Target, a putative MBF1-like transcription factor from Clostridium: MDKFLIKKQLDYKNNYIYVETHSAAYRIKKSRIEKNLSLKELSSLSGISYNYITALESGTFKTNFKVLKKLSKTLDKPIAYLGYFEDMPEDNFTDKLKKARHYHGDTKKDLADKLGANECTIRYWENEKQVPSIKYIKVIEEYMEILHK

Starting binder, a 64-residue minibinder: MTIEEVEKKIKKLFKDGNNAESLKVAQKLLQEFITKDPSDEEEKRLDQLIKLFFQYKDELDKNQ

Predicted starting complex, target first:
């Protein structure tokens, strides 16, 4: 067999394995299997439909925060693990705020409600359009403490 | 866009033709709706649309 052709096949396979294991779809499936749950059992326990769980594990559809919260409770795994949020950047305040919000499983509206702010304000903070006023700094710092866990 | 509007659009797409383009558009519409954290009531209809999506996908795969 041609060594050049063999190397191309191995490079393709290694890249495929890397992408497959670095996804929410993979982590959800792995967590279900670790608990010895069938897709039907996971559906019954989580309240998420069988068709939707199948689509999530195949990567056909991406999850959302509501579903991640249900899976986190049923599979006993952090939201951040199941959603594969650990790779989100933390280079600056905007990155950290967005990552912390994902770790909480909060929509921008959910975070706005927790802070007593407008959803539009959260969008501006996360898009570097506006810096939070001093009255929010302590609450935001407390909110971001989830990243230290 | 409401789940009713998404449903109408997806059903029209598949009525007009079951092909790779209609599946791609339907998948995008469903994903955008999923990303918005639909309500429990909306999720019931979403589940039916996901089932419908896979029925058309399976049908297309068999015909190719």
């Amino acid at each position: 067999m041609d060594k050049f052709l063999i190397k191309k096949q191995l490079d393709y396979k290694n890249n495929y394995i890397y992408v497959e294991t670095h996804s929410a779809a993979y982590r959800i499936k792995k967590s279900r299997i670790e608990k010895n749950l069938s897709l039907k059992e996971l559906s019954s326990l989580s309240g998420i439909s069988y068709n939707y769980i199948t689509a999530l594990e195949s990567g056909t559809f991406k999850t959302n925060f509501k579903v991640l919260k249900k899976l986190s409770k049923t599979l006993d795994k952090p939201i951040a693990y199941l959603g594969y949020f650990e790779d989100m950047p933390e280079d600056n305040f905007t990155d950290k705020l967005k990552k912390a919000r994902h770790y909480h499983g909060d929509t921008k509206k959910d975070l706005a409600d927790k802070l007593g702010a407008n959803e539009c304000t959260i969008r501006y903070w996360e898009n570097e359009k506006q810096v939070p006023s001093i009255k929010y700094i302590k609450v935001i710092e407390e909110y971001m403490e989830i990243l230290h866990k | 866009m409401t789940i009713e509007e998404v449903e109408k659009k997806i059903k029209k797409l598949f009525k007009d033709g079951n092909n790779a383009e209609s599946l791609k558009v339907a998948q995008k519409l469903l994903q955008e709706f999923i990303t918005k954290d639909p309500s429990d009531e909306e999720e019931k209809r979403l589940d039916q649309l996901i089932k419908l999506f896979f029925q058309y996908k399976d049908e297309l795969d068999k015909n190719q």

The binder's second and third helices and the loop between them face a target patch that includes helical residues Asn51, Tyr52, Ala55 and Lys66, plus a loop running from Thr60 to Asn64. All structures and outcomes here are computed, with binding judged from predicted complexes rather than measured. Each variant is built on the best design so far, the template, and every mutation is in the binder.

First comes Ile34Ala, in helix 2. The isoleucine lies against target Tyr52, Phe61 and Asn64, and its backbone hydrogen-bonds to Asn64. Relative to the template, this variant is predicted to bind far worse. No reliable pose emerges, plausibly because a methyl group cannot fill the space beside two aromatic rings. Ile34 stays.

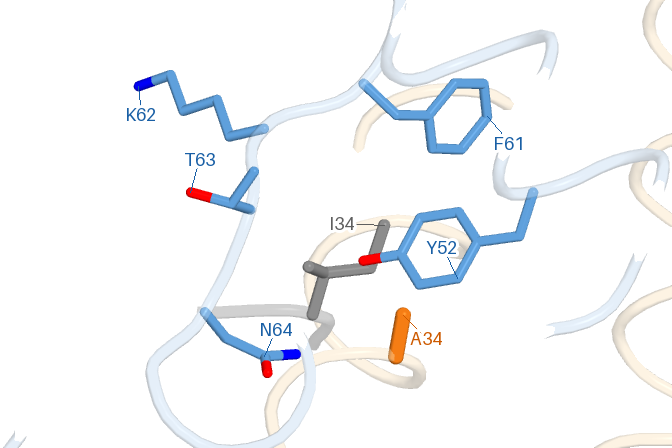
Ile34Ala near target Tyr52, Phe61 and Asn64, with the old side chain gray, the new one orange and target residues blue. The close-ups each come from a single predicted structure, whose polar contacts are dashed; the text counts only contacts that most of the models share.

Pro38Phe changes a loop residue whose backbone hydrogen-bonds to target Lys66. It leaves the binder about equally good in the prediction. The ring reaches target Tyr52 and Glu43 gains a hydrogen bond to target Ser49, but Ile34, Asp37 and Glu43 each lose a contact. Gains and losses may cancel, and proline is kept.

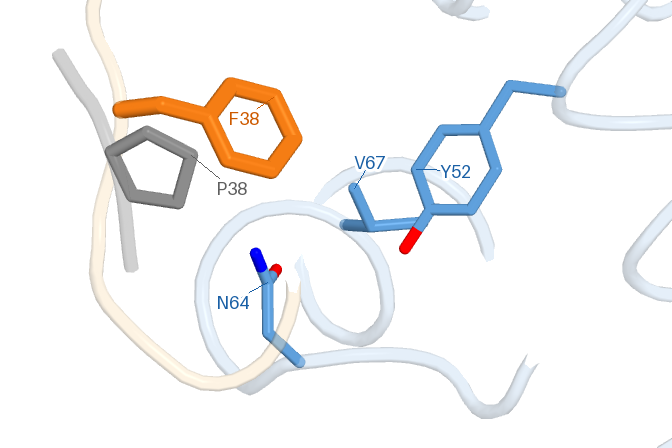
Pro38Phe beside target Tyr52, Asn64 and Val67.

In helix 3, Phe54Met replaces a ring resting on target Ala55 and Thr60. After this mutation, the binder is expected to gain affinity over the template. Methionine keeps the Ala55 contact, while neighboring Phe53 now reaches Thr60. A slimmer, flexible side chain may let the helix settle more comfortably. This becomes the template.

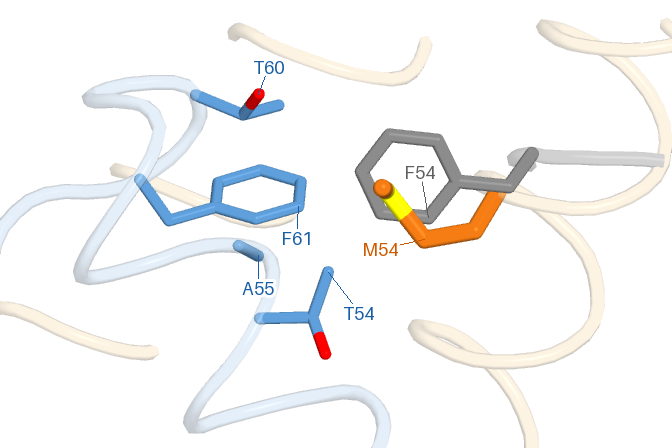
Phe54Met with target Ala55, Thr60 and Phe61.

The next variant combines Gln31Asp, Asp40Glu, Ile50Ser and Phe53Leu. Gln31 hydrogen-bonds to the backbone of target Lys62, and Asp40 pairs with target Lys66. Ile50 touches target Asn51, Tyr52 and Phe61, and Phe53 touches Thr60 and Phe61. The set seems strongly unfavorable to predicted binding and yields no trustworthy pose. Lost hydrophobic bulk around Phe61 is a reasonable suspect, though no mutation is isolated.

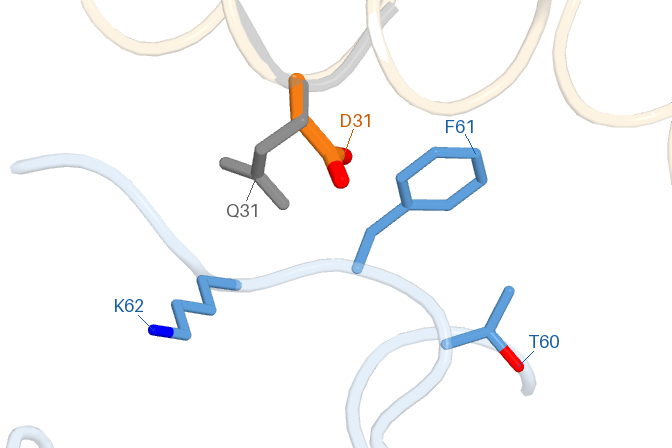
Gln31Asp, laid onto the template's pose, near target Thr60, Phe61 and Lys62.

Pro38Phe is now tried with Met54 present, again replacing the proline that bonds to target Lys66. Relative to this template, it is predicted to bind worse. The backbone bond survives, but Ile34 again loses target Asn64, and this time the ring finds no Tyr52 contact that might compensate.

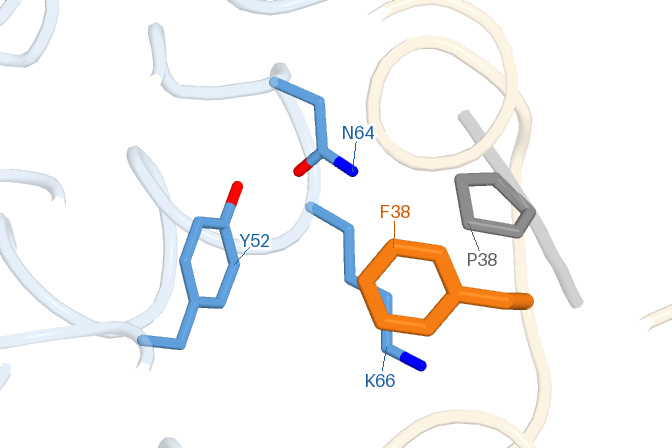
Pro38Phe with target Tyr52, Asn64 and Lys66.

Ile34Leu, Pro38Gly, Glu43Arg and Phe53Tyr come together. Ile34 and Phe53 flank target Phe61, Pro38 bonds to target Lys66, and Glu43 forms salt bridges with target Lys66 and Lys70. The combination leaves a much weaker predicted binder. Leu34 keeps the aromatic contacts but loses Asn64, Tyr53 keeps its partners, and Gly38 and Arg43 make no lasting contact. Asp37 takes over Lys66 from Asp40. A floppier loop and a positive charge facing lysines could both contribute.

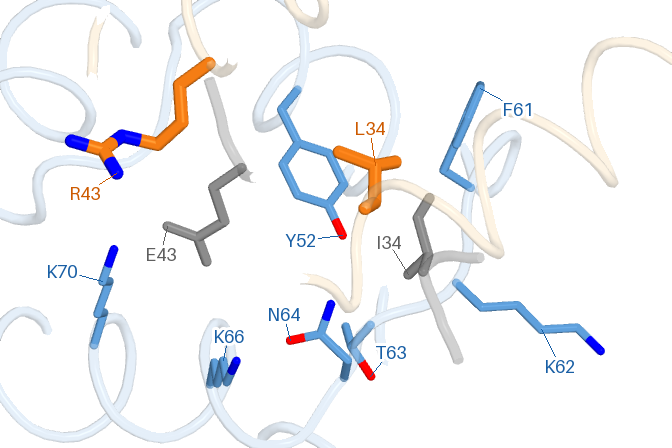
Ile34Leu and Glu43Arg near target Tyr52, Phe61, Asn64, Lys66 and Lys70.

Another variant joins Ile34Leu to Asp40Gly, Glu43Gly and Lys51Met. Besides the isoleucine beside target Tyr52, Phe61 and Asn64, it replaces two acids paired with target lysines and a lysine touching target Asn51. The binder is expected to lose affinity. Leu34 again lets go of Asn64, Met51 still touches Asn51, and neither glycine holds the target. Asp37 picks up target Lys70, apparently without making up the loss, and the glycines may also loosen helix 3.

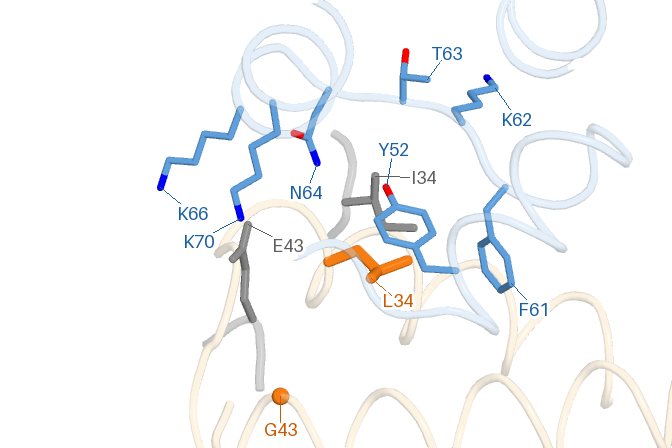
Ile34Leu and Glu43Gly near target Tyr52, Phe61, Asn64, Lys66 and Lys70.

Pro38Thr puts a small polar residue where proline's backbone bonds to target Lys66. It seems unfavorable to binding in the model. Threonine only grazes Lys66, and Ile34 loses target Asn64, as it does with phenylalanine here. Proline's rigidity may help position this stretch of the binder.

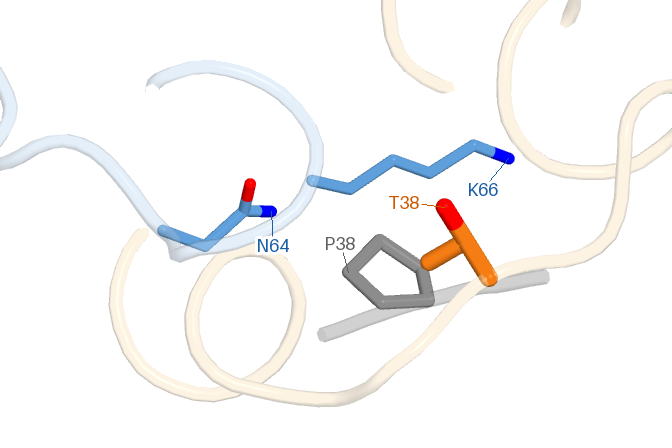
Pro38Thr beside target Asn64 and Lys66.

Glu43Asp, Asp47Pro, Lys51Ile and Phe53Trp all fall in helix 3. The original residues contact, respectively, target Lys66 and Lys70, Ser49, Asn51, and Thr60 and Phe61. This variant is expected to bind far worse than the template, and no dependable complex is predicted. Proline inside a helix disrupts backbone hydrogen bonding, making it a likely culprit, but the other changes may share the blame.

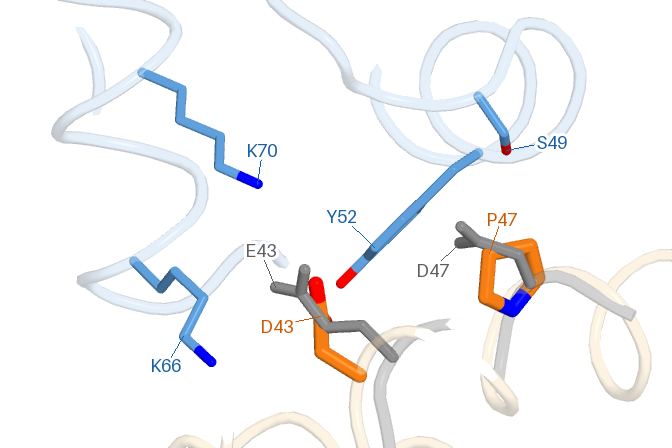
Glu43Asp and Asp47Pro near target Ser49, Tyr52, Lys66 and Lys70.

Next are Ile34Asp, Asp40His, Glu43Leu and Asp47His. Ile34 sits against target Tyr52 and Phe61, Asp40 and Glu43 pair with target lysines, and Asp47 hydrogen-bonds to target Ser49. Together they leave a far weaker predicted binder with no credible pose. Burying a charge against aromatic rings is usually costly, and helix 3 also loses the acids that face the target.

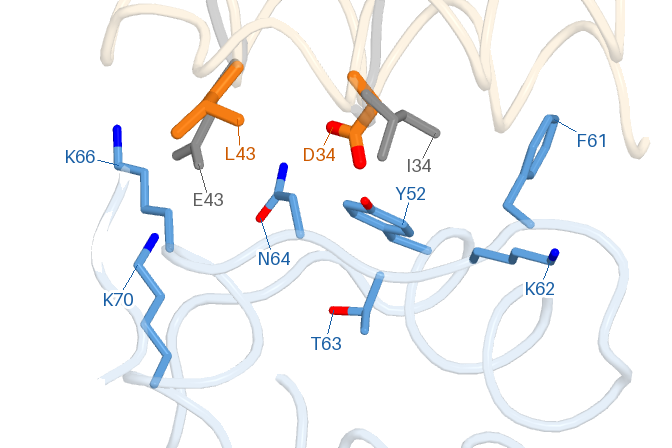
Ile34Asp and Glu43Leu, laid onto the template's pose, near target Tyr52, Phe61, Lys66 and Lys70.

Lys44Glu reverses a charge in helix 3, at a position with no persistent target contact. Afterward, the binder is expected to roughly match the template's affinity. Glutamate finds no partner either, which probably explains the indifference. Lys44 remains.

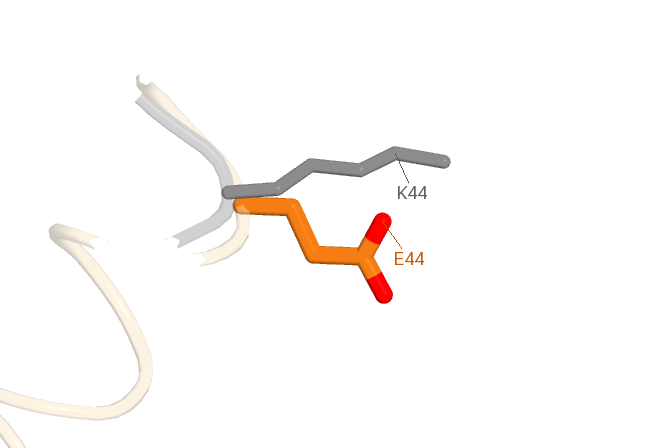
Lys44Glu, with no target residue close enough to draw.

Leu30Val, Asp40Asn, Ile50Leu and Phe53Tyr are all chemically conservative. Leu30, Ile50 and Phe53 surround target Phe61, while Asp40 pairs with target Lys66. The group seems unfavorable to modelled binding. Phe61 keeps those neighbors, but Leu50 and Lys51 lose target Asn51, Tyr53 loses target Thr60, and Asn40 offers a hydrogen bond in place of the salt bridge. Small losses of fit may add up.

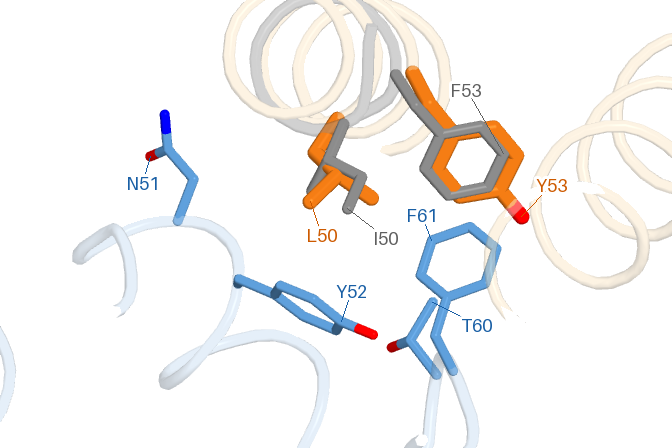
Ile50Leu and Phe53Tyr with target Asn51, Tyr52, Thr60 and Phe61.

The following variant carries Asp37Pro, Glu43Phe, Ile50Met and Phe53Asp. Asp37 hydrogen-bonds to the backbone of target Phe65 and Lys66, Glu43 pairs with the target lysines, and Ile50 and Phe53 lean on target Phe61. It is predicted to bind far worse than the template, with no convincing pose. Trading a ring for a charge beside Phe61 is one plausible cause among several.

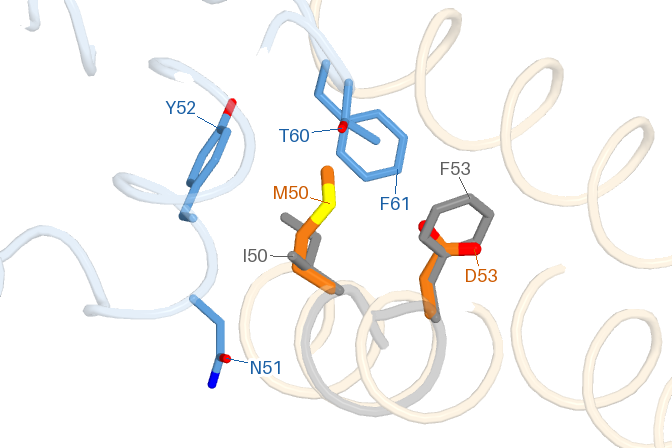
Ile50Met and Phe53Asp, laid onto the template's pose, near target Asn51, Tyr52, Thr60 and Phe61.

Lys12Glu, Gln27Lys, Leu30Ile and Glu43Met span all three helices. Lys12 has no regular target contact, Gln27 and Leu30 touch target Phe61, Gln27 also bonds to the backbone of target Thr60, and Glu43 bridges to target Lys66 and Lys70. The set leaves a stronger predicted binder. Lys27 and Ile30 keep Phe61, though the Thr60 bond goes, and Glu12 stays uninvolved. Met43 now lies against target Tyr52, while Asp40 switches from Lys66 to Lys70. Extra hydrophobic contact may outweigh the lost polar bonds, but no mutation can be credited alone. All four enter the template.

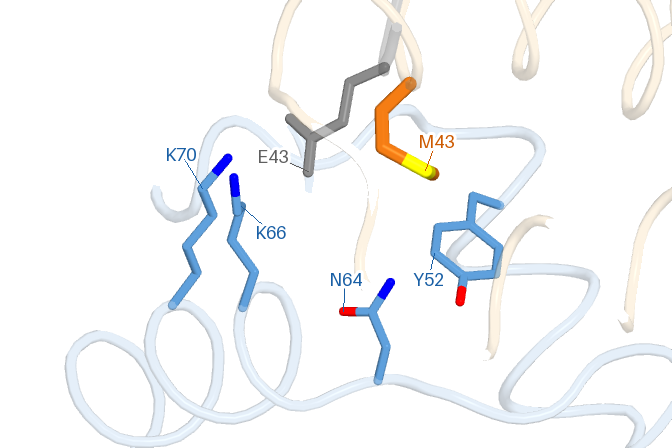
Glu43Met with target Tyr52, Asn64, Lys66 and Lys70.

Glu59Trp alters a late helix 3 position that has no steady partner on the target. After this mutation, the binder is expected to lose affinity relative to the new template. Tryptophan makes no lasting contact either, so the contacts do not explain the drop.

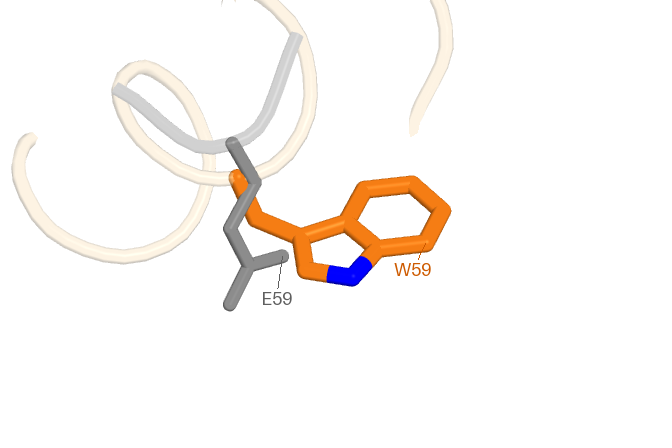
Glu59Trp, with no target residue near enough to show.

Gln31Glu, Pro38Gln, Ile50Val and Lys51Leu are tested together. Gln31 and Pro38 hydrogen-bond to target Lys62 and Lys66 respectively, Ile50 touches target Asn51, Tyr52 and Phe61, and Lys51 touches Asn51. The combination seems highly unfavorable to predicted binding. Glu31 touches Phe61 but loses Lys62, perhaps because a carboxylate cannot donate a hydrogen bond as an amide can. The shorter Val50 retains only Phe61, and Leu51 keeps Asn51. Gln38 adds a bond to target Asn64, but Lys27, Ile34 and Asp37 each shed a contact, suggesting a looser fit overall.

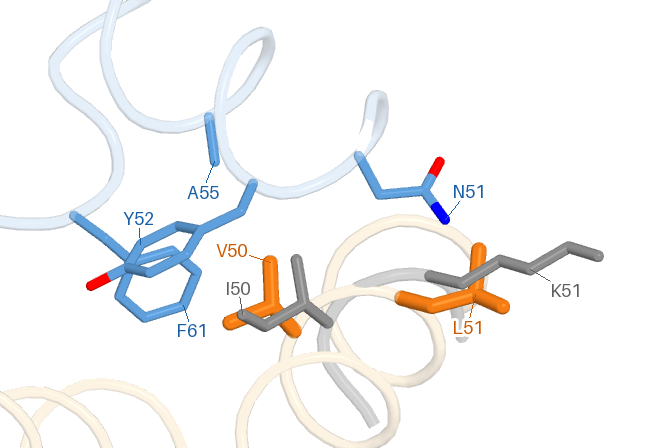
Ile50Val and Lys51Leu with target Asn51, Tyr52, Ala55 and Phe61.

Leu52Val shortens a binder residue in helix 3 that makes no consistent target contact. The variant is predicted to bind about as well as the template. Valine also stays clear of the target, and the fold presumably tolerates it. Leucine is retained.

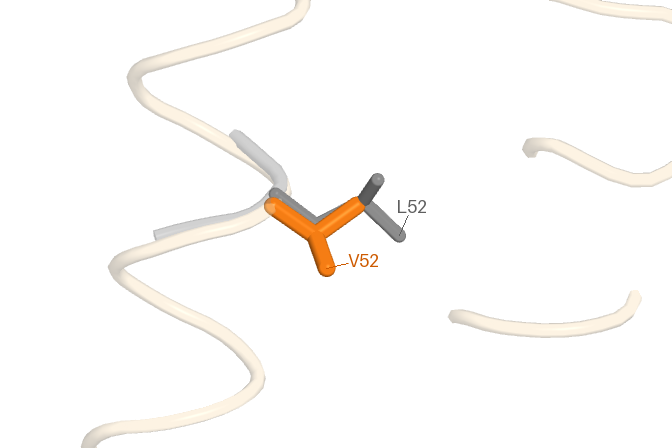
Leu52Val, with no target residue within drawing range.

Lys51Gly removes the side chain resting on target Asn51. It leaves the binder about equally good by prediction. Glycine hardly reaches Asn51, so that contact seems to contribute little. The template keeps its lysine.

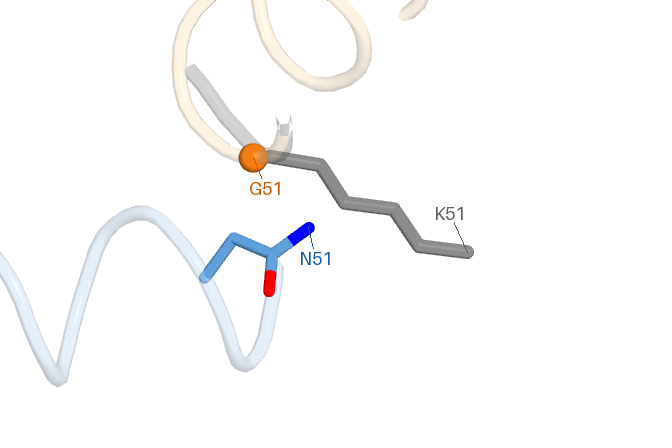
Lys51Gly beside target Asn51.

Asp37Gly removes a loop side chain that touches target Asn64 and Lys66 and hydrogen-bonds to the backbone of Phe65 and Lys66. The binder is expected to show roughly the template's affinity. Glycine only brushes Asn64, but Asp40 regains its salt bridge to Lys66, which may offset the loss. Asp37 is kept.

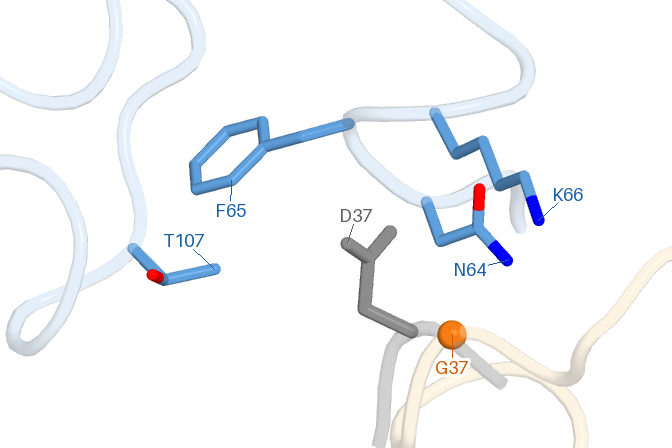
Asp37Gly near target Asn64, Phe65, Lys66 and Thr107.

The best design overall carries Phe54Met together with Lys12Glu, Gln27Lys, Leu30Ile and Glu43Met. It is predicted to bind far better than the starting binder, with a confidently modelled interface.

Final binder: MTIEEVEKKIKELFKDGNNAESLKVAKKLIQEFITKDPSDEEMKRLDQLIKLFMQYKDELDKNQ

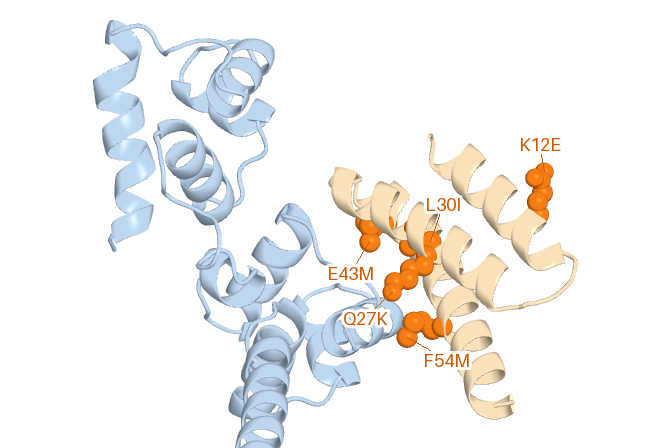
The final complex, with the target pale blue, the binder pale orange and side chains that differ from the start as orange spheres.

For this target, the predictions favor close hydrophobic packing around its Tyr52 and Phe61. Binder Ile34 has the clearest support, since shrinking it to alanine is enough to lose the pose. Ile50 and Phe53 look worth keeping too, although they are only ever changed alongside other residues. Ile30 and the stem of Lys27 complete the cover of Phe61. Methionine is preferred to phenylalanine at position 54, over target Ala55, and Met43 against target Tyr52 belongs to a favorable combination.

Around that core, the predictions favor proline at binder position 38 and are consistent with keeping Gln31 for the backbone of target Lys62, Asp47 for target Ser49, and an acid such as Asp40 near target Lys66 and Lys70. Binder positions 37, 44, 51 and 52 each tolerate the single substitution tried. The predictions argue against a tiny side chain at 34, tryptophan at 59 and, less certainly, small polar or acidic residues at 34, 50 or 53, an acid at 31, arginine facing the target lysines, or proline within helix 3.